The target is protein GrpE from Blochmanniella floridana.

Target sequence: MIDNNKHNQDINASSANTIKKDELSESACKIDSIIDPKDDQIIQLQIQLAQIKEHERNTILRLKAEIENIQRRNIQEIEKAHKFALDRFVSELLPVIDNLERTLGIIDRSNTTLSAIIEGIDLTLKSFLDTVYKFGVKSIHEIHIPFNPEIHQAISTMESEKYESNQVLTIVQKGYSLNGRLVRPAMVIVAKSKS

Starting binder sequence: SEELIDMIFKLLLDGLDNLVNVRNLFKRGKKLGEIDITKEQAEEMYNALSSAIDILIRIINDGADEFVEDEEKARRIKEEVERIIEEAKKQ

A model of the two together, with the target as the first chain:
């Protein structure tokens, strides 16, 4: 609203002497009219240029902030999608691991007629397990510990002379967690006290 | 990242190829009488291997469609599954 920036010090200090403050009664009223119109126009153009540069600068800063916000949001969305893909990959691979472990469980490892088959299954199983463990998967496979319904699912009970009631006696199917979150509970047989 | 996805699909494809060859080795050894196990054990082993193979095929094909953005790359992954299966049938 006020677009006139008067820096009268510079104008008054300049060549006003030749344009004549010495014609005082008339000159005093005409100091503004004695000012070279080109100098006044240059000052107004410089002010206008500074305003345009500041607007341009502010526009660039705003656009940079918008770009950074978009980039940060995109990185976050990519990381979230990565985590969901990894979780799904792990969960779907567990049945494959189970089937390979079941096949090895059928085999008497001393049976030399199966040695090539055992080796092929072991190689594949090791590769899958090593990879999912790198992703933060942990197996739930400890026995002779107290039954914990947070990580175990009991499928039956069995009498045991050696172990106390409510202890995990056998792992029927391994459980797995991923980064502290339960993916699948271990399926267990729990010891039953003698009566 | 795309590098993690590439590593996962390489793992899955290598595993599929290996298991299909293992199943063929088992089938051939059983046919030649070189594997001394009961009929029930042989059926259970064959079914478990076949189930693992079928699940892997599904994981790879569905994963290629869902997680691989480059349609040509996804197509090549699915073609590799078909190649592995077809080569195994020739044995």
């Amino acid at each position: 609203m006020i677009d006139n920036n008067k820096h009268n010090q510079d104008i008054n200090a300049s060549s006003a002497n030749t344009i004549k403050k010495d014609e005082l009664s008339e000159s005093a009223c005409k100091i503004d009219s004695i000012i070279d119109p080109k100098d006044d126009q240059i000052i107004q153009l410089q002010i206008q240029l500074a305003q345009i540069k500041e607007h341009e600068r502010n526009t660039i800063l705003r656009l940079k902030a918008e770009i950074e916000n978009i980039q940060r949001r995109n990185i976050q969305e990519i990381e979230k999608a990565h985590k969901f893909a990894l979780d799904r990959f792990v969960s779907e691979l567990l049945p494959v691991i189970d089937n390979l472990e079941r096949t090895l469980g059928i085999i008497d490892r001393s049976n030399t007629t199966l040695s090539a088959i055992i080796e092929g299954i072991d190689l594949t199983l090791k590769s899958f397990l090593d990879t999912v463990y790198k992703f933060g998967v942990k197996s739930i496979h400890e026995i002779h510990i107290p039954f914990n319904p947070e990580i175990h699912q009991a499928i039956s009970t069995m009498e045991s002379e050696k172990y106390e009631s409510n202890q995990v006696l056998t792992i029927v199917q391994k459980g797995y967690s991923l980064n502290g979150r339960l993916v699948r509970p271990a399926m267990v047989i729990v010891a039953k006290s003698k009566s | 990242s795309e590098e993690l996805i590439d590593m996962i699909f390489k793992l899955l494809l290598d595993g599929l190829d290996n298991l299909v060859n293992v199943r063929n080795l088992f089938k051939r050894g059983k046919k030649l009488g070189e594997i001394d196990i009961t009929k029930e054990q042989a059926e259970e082993m064959y079914n478990a291997l076949s189930s693992a193979i079928d699940i892997l095929i599904r994981i790879i094909n569905d994963g290629a469609d869902e997680f691989v953005e480059d349609e040509e790359k996804a197509r090549r992954i699915k073609e590799e599954v078909e190649r592995i299966i077809e080569e195994a049938k020739k044995q």

Every structure and binding outcome described here comes from computation, not experiment.

The first trial makes Q41Y+L49Y+I55M in the binder's second helix. The starting design cannot be placed reliably on the target, so we cannot say what the old residues touch. For these changes, the model expects binding to fall. The variant cannot be placed either, which leaves no contacts to explain the loss, and the starting design remains the best design so far.

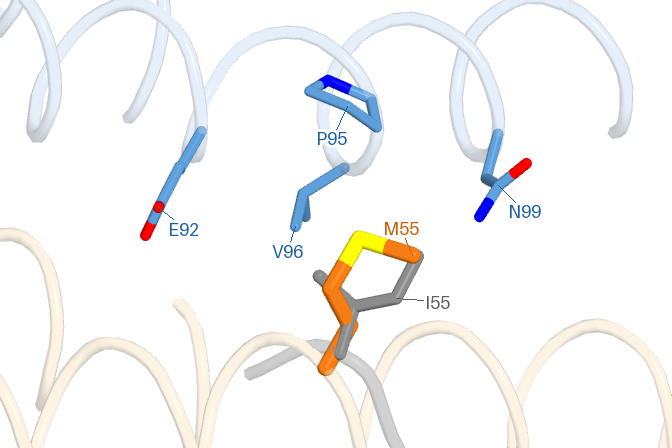
Binder change I55M near target E92, P95, V96 and N99, with the old side chain in gray, the new one in orange and target residues in blue. The close-ups each come from a single predicted structure, whose polar contacts are dashed; the text goes by what most predictions agree on, which may be fewer bonds.

The second trial makes L56D in the same helix, again with no trustworthy contacts for the old residue. L56D is predicted to impair binding. The binder's placement stays uncertain, but general chemistry suggests a reason: aspartate is costly to bury and favors a helix less than leucine does. L56 stays.

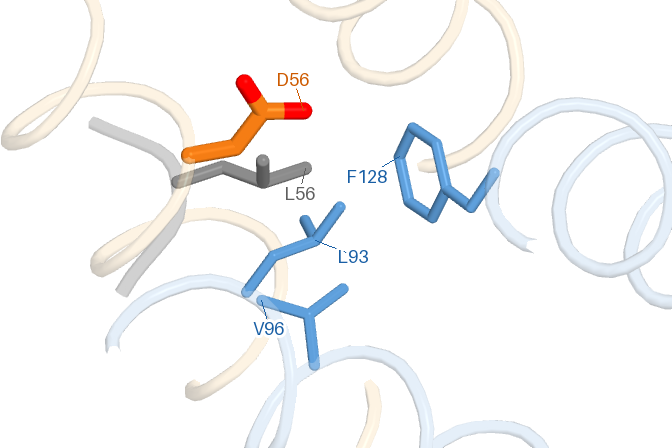
Binder change L56D, with target L93, V96 and F128.

The third trial makes V22D+M45W+I59H, spanning the first and second helices, at positions whose partners are likewise unknown. The binder bearing these changes is predicted to perform like the best design so far, and they are not kept. It too lacks a dependable placement, so the tie says little about what each position tolerates.

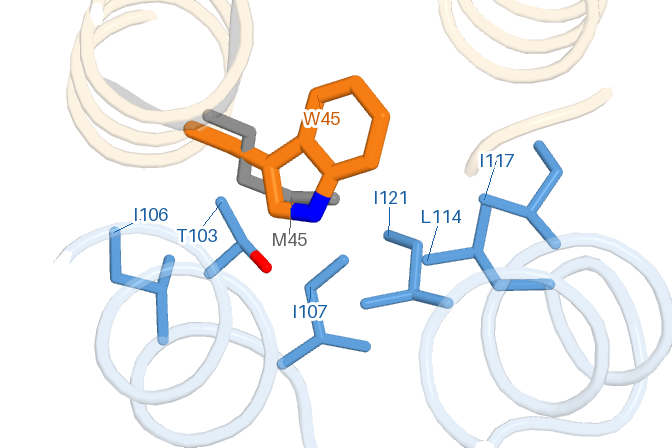
Binder change M45W, with target T103, I106, I107, L114, I117 and I121.

The fourth trial makes I59M alone, replacing a second-helix isoleucine whose contacts are unresolved. Here the model expects binding to rise. The binder now takes a well-defined position, with M59 lying against target F89, E92 and L93. Methionine is longer and more flexible than isoleucine, which may let it reach the hydrophobic surface of the target's phenylalanine and leucine. I59M is carried forward.

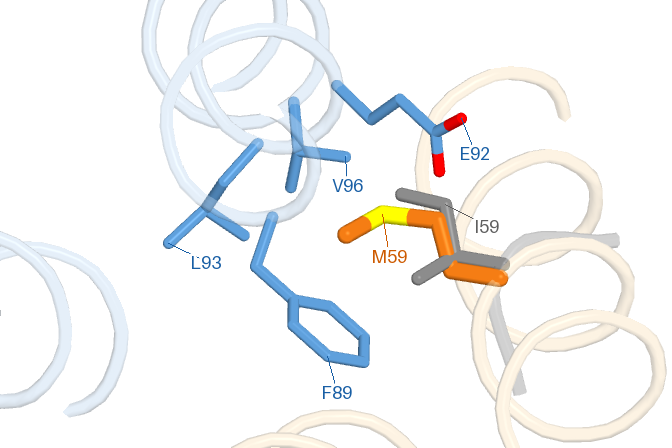
Binder change I59M, with target F89, E92, L93 and V96.

The fifth trial makes F26M+A48S. Binder F26, in the first helix, rests on target I117, while A48, in the second, only grazes target N99, R102 and T103. The pair is predicted to improve binding by a large margin, and both changes are kept.

M26 and S48 have the same partners as before, but elsewhere binder I35 now meets target I117, and binder I55 meets target P95. A slimmer side chain at 26 may let the binder settle better, and a hydroxyl at 48 may suit its polar neighbors. The local contacts do not explain so large a gain, and neither change can take the credit alone.

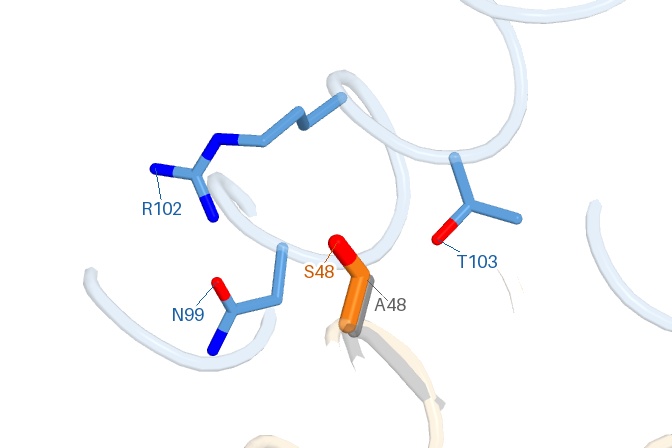
Binder change A48S, with target N99, R102 and T103.

The sixth trial makes L11Q+M59K. Binder L11, in the first helix, sits against target S127, F128 and T131, and M59 covers target F89, E92 and L93. This variant is predicted to underperform the best design so far.

Q11 forms a hydrogen bond to target S127, and K59 a salt bridge with target E92, but their packing on the target's aromatic rings is gone. Other contacts shift too: binder M7 moves from target F135 to K134, and binder I55 leaves target P95. The new polar bonds likely fail to repay the lost hydrophobic contact, since polar groups must give up water to form them. L11 and M59 stay.

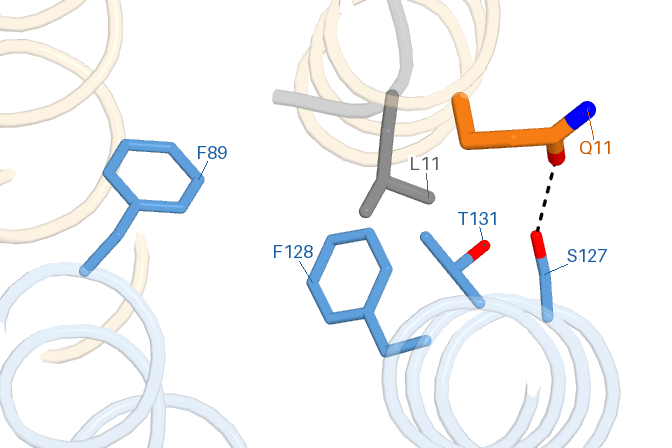
Binder change L11Q, with target F89, S127, F128 and T131.

The seventh trial makes E66D in the second helix, where the glutamate forms a salt bridge with target R88. For E66D, the model expects binding to hold. D66 keeps the bridge, which suggests that either acidic side chain can reach the flexible arginine. Contacts appear elsewhere, including a salt bridge from binder R58 to target E92, without a clear benefit. The design retains E66.

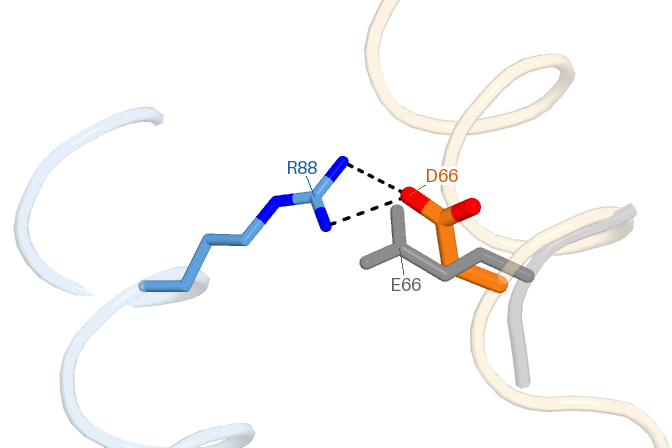
Binder change E66D, with target R88.

The eighth trial makes N18R+M26L+E34L. In the binder's first helix, N18 brushes target L123 and T124, and M26 rests on target I117. In the following loop, E34 has only a glancing contact with target T113. Together these changes are expected to improve binding, and all are carried forward.

R18 lies along target G120 and L123 and hydrogen-bonds to target T124. L26 and L34 touch what their predecessors did, while binder I35 loses target I117. A glycine leaves open space on a helix surface, and arginine's long stem may fill that space while its tip finds the threonine. This is a plausible source of the gain, though N18R is not tested alone.

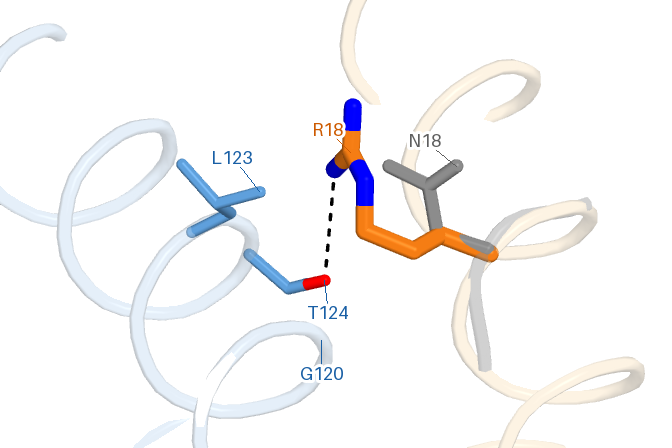
Binder change N18R, with target G120, L123 and T124.

The ninth trial makes I8F+R18Y+L25F, placing aromatic rings along the first helix. Beforehand, binder I8 packs against target F89, R18 engages target G120, L123 and T124, and L25 just reaches target A116 and I117. The resulting binder is predicted to fall far short of the best design so far, and it is set aside.

F8 contacts target L86, F89 and F135, and F25 presses on target A116 and I117. Y18, however, keeps only a light touch on target T124, while binder V22 loses target I121 and binder I55 loses target P95. The rigid rings may gain local contact at the cost of the overall fit, and losing the arginine's interactions may add to the damage.

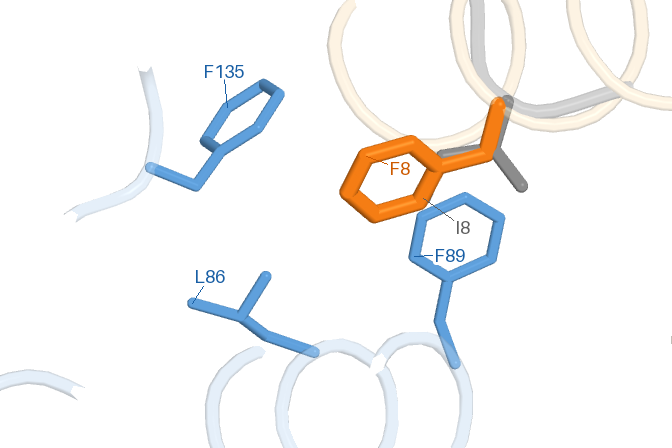
Binder change I8F, with target L86, F89 and F135.

The tenth trial makes D36A in the binder's loop, where D36 forms backbone hydrogen bonds to target N111 and T113. D36A is predicted to make no difference to binding. A36 forms the same bonds, presumably because main-chain contacts do not need the aspartate side chain. The change is not adopted.

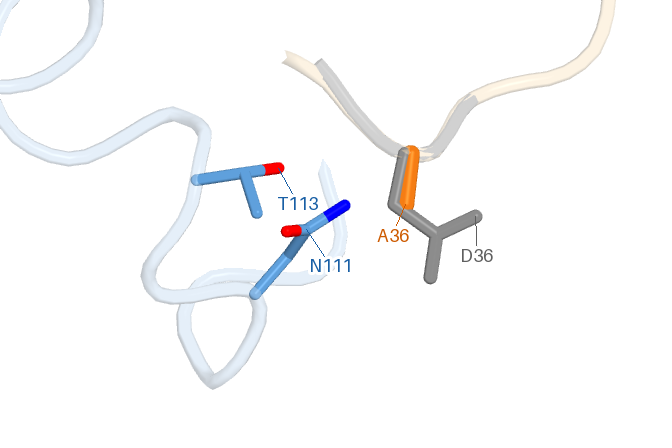
Binder change D36A, with target N111 and T113.

The eleventh trial makes L11N+I37V. Binder L11 lies against target S127, F128 and T131, and the binder's loop residue I37 against target L114. The variant is predicted to do worse than the best design so far.

V37 still reaches target L114, whereas N11 trades its packing for a hydrogen bond to target T131. As in the sixth trial, binder M7 leaves target F135 and binder I55 leaves target P95. Neither trial isolates position 11, but the shared pattern suggests that a polar amide is a poor substitute for leucine beside the target's F128. Both changes are dropped.

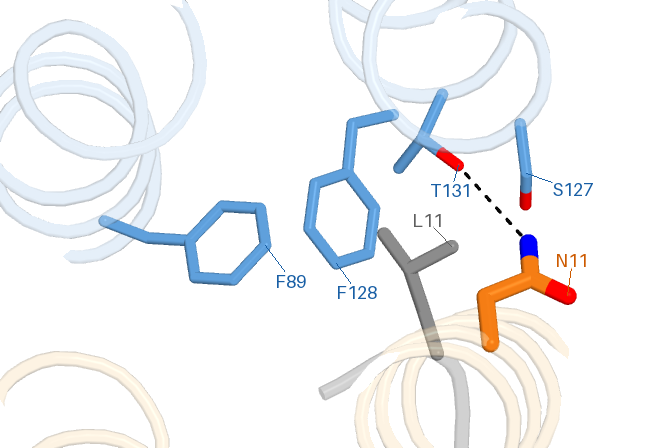
Binder change L11N, with target F89, S127, F128 and T131.

The twelfth trial makes S48N+S51E in the second helix. In the best design so far, S48 hydrogen-bonds to target T103 and to the backbone of target N99, while S51 skims that same asparagine. The binder bearing both changes is predicted to perform slightly better, and it becomes the best design so far.

N48 gives up the hydrogen bonds for light contact with target N99, R102, T103 and I106, and E51 packs against target N99. The glutamate's longer reach may offset the lost bonds, but the margin is small and the two contributions cannot be separated.

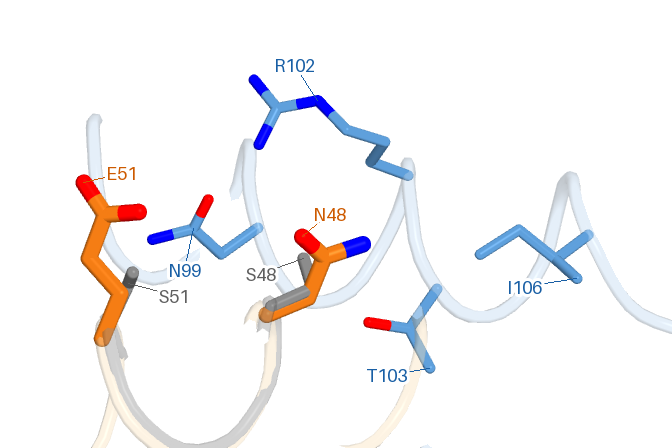
Binder changes S48N+S51E, with target N99, R102, T103 and I106.

The thirteenth trial makes N48A, removing the amide that sits loosely by target N99, R102, T103 and I106. For N48A, the model expects binding to fall.

A48 no longer reaches target I106, and binder E44 also loses its packing there. Farther away, binder L11 comes off target F89, although other contacts form, such as binder A52 with target V96. Because this change is made alone, it shows that even a lightly touching residue can matter in the prediction. Asparagine's size or polarity likely suits this mostly polar patch better than a methyl group does. N48 stays.

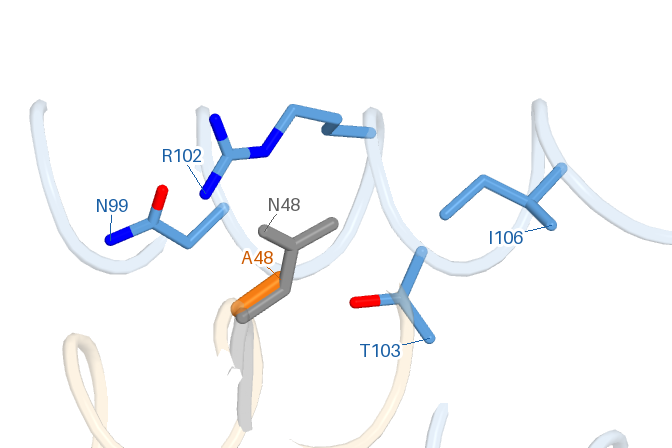
Binder change N48A, with target N99, R102, T103 and I106.

The fourteenth trial makes K30V at a first-helix position with no consistent target contact. K30V is expected to leave binding about where it is. V30 finds no steady partner either, which fits a position outside the interface, and the design keeps K30.

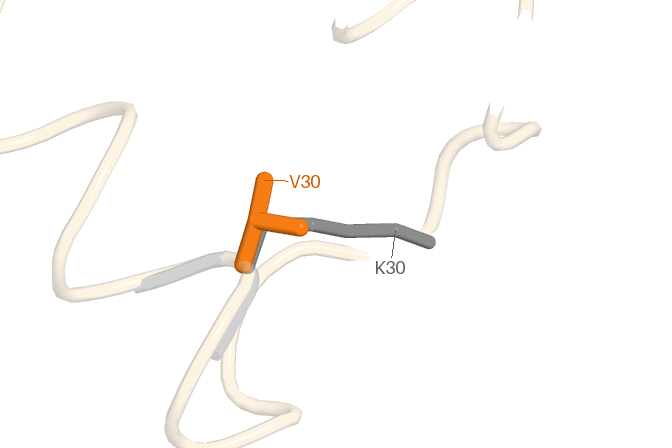
Binder change K30V, with no target residue close enough to be drawn.

The fifteenth trial makes S1G+E44A. S1, at the binder's N-terminus, grazes target H82, and E44, in the second helix, leans on target I106. This binder is predicted to match the best design so far, and the changes are not kept.

G1 remains in light contact with target H82, A44 only skims target I106, and binder L25 settles onto target A116 and I117. Either the glutamate's packing contributes little, or the new contacts make up for it.

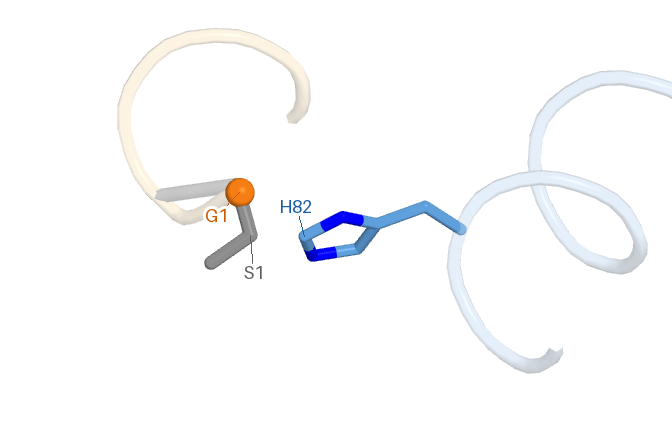
Binder change S1G, with target H82.

The best design overall is the one from the twelfth trial. It differs from the start by N18R+F26L+E34L+A48N+S51E+I59M, has a confidently modelled interface, and is predicted to bind far better.

Final binder sequence: SEELIDMIFKLLLDGLDRLVNVRNLLKRGKKLGLIDITKEQAEEMYNNLSEAIDILIRMINDGADEFVEDEEKARRIKEEVERIIEEAKKQ

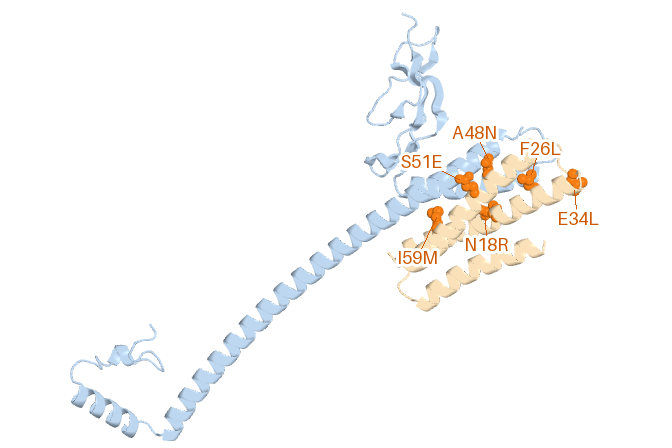
The whole final complex, with the target in pale blue, the binder in pale orange and the side chains that differ from the start as orange spheres.

The predictions favor a binder that lays hydrophobic side chains along the target's helices. Around target F89, L93, V96, F128 and F135, that job falls to binder L4, M7, I8, L11, L12, I55, L56 and M59. Single changes support methionine over isoleucine at 59 and leucine over aspartate at 56, while combined changes point to leucine at 11. Toward the other end, binder L19, V22, L26, M45 and L49 cover a surface that includes target L100, I106, I107, I117 and I121, and binder I35 and I37 meet target L114. The case for these residues rests mainly on the modelled structure.

Around this core, the predictions favor polar side chains matched to their neighbors. Binder position 18 appears to suit an arginine that stretches past target G120 to bond with T124. By target N99, asparagine is preferred to alanine at binder position 48, and pairing it with glutamate at 51 gives a slight edge over serine at both. Either acidic residue at binder position 66 pairs with target R88, and binder positions 1, 30, 36 and 44 tolerate the replacements tried.

The predictions argue against trading hydrophobic packing for a hydrogen bond or salt bridge at binder positions 11 and 59, and against placing aromatic rings at 8, 18 and 25 together. On this target, a new contact appears worth having only when the packing around it largely survives.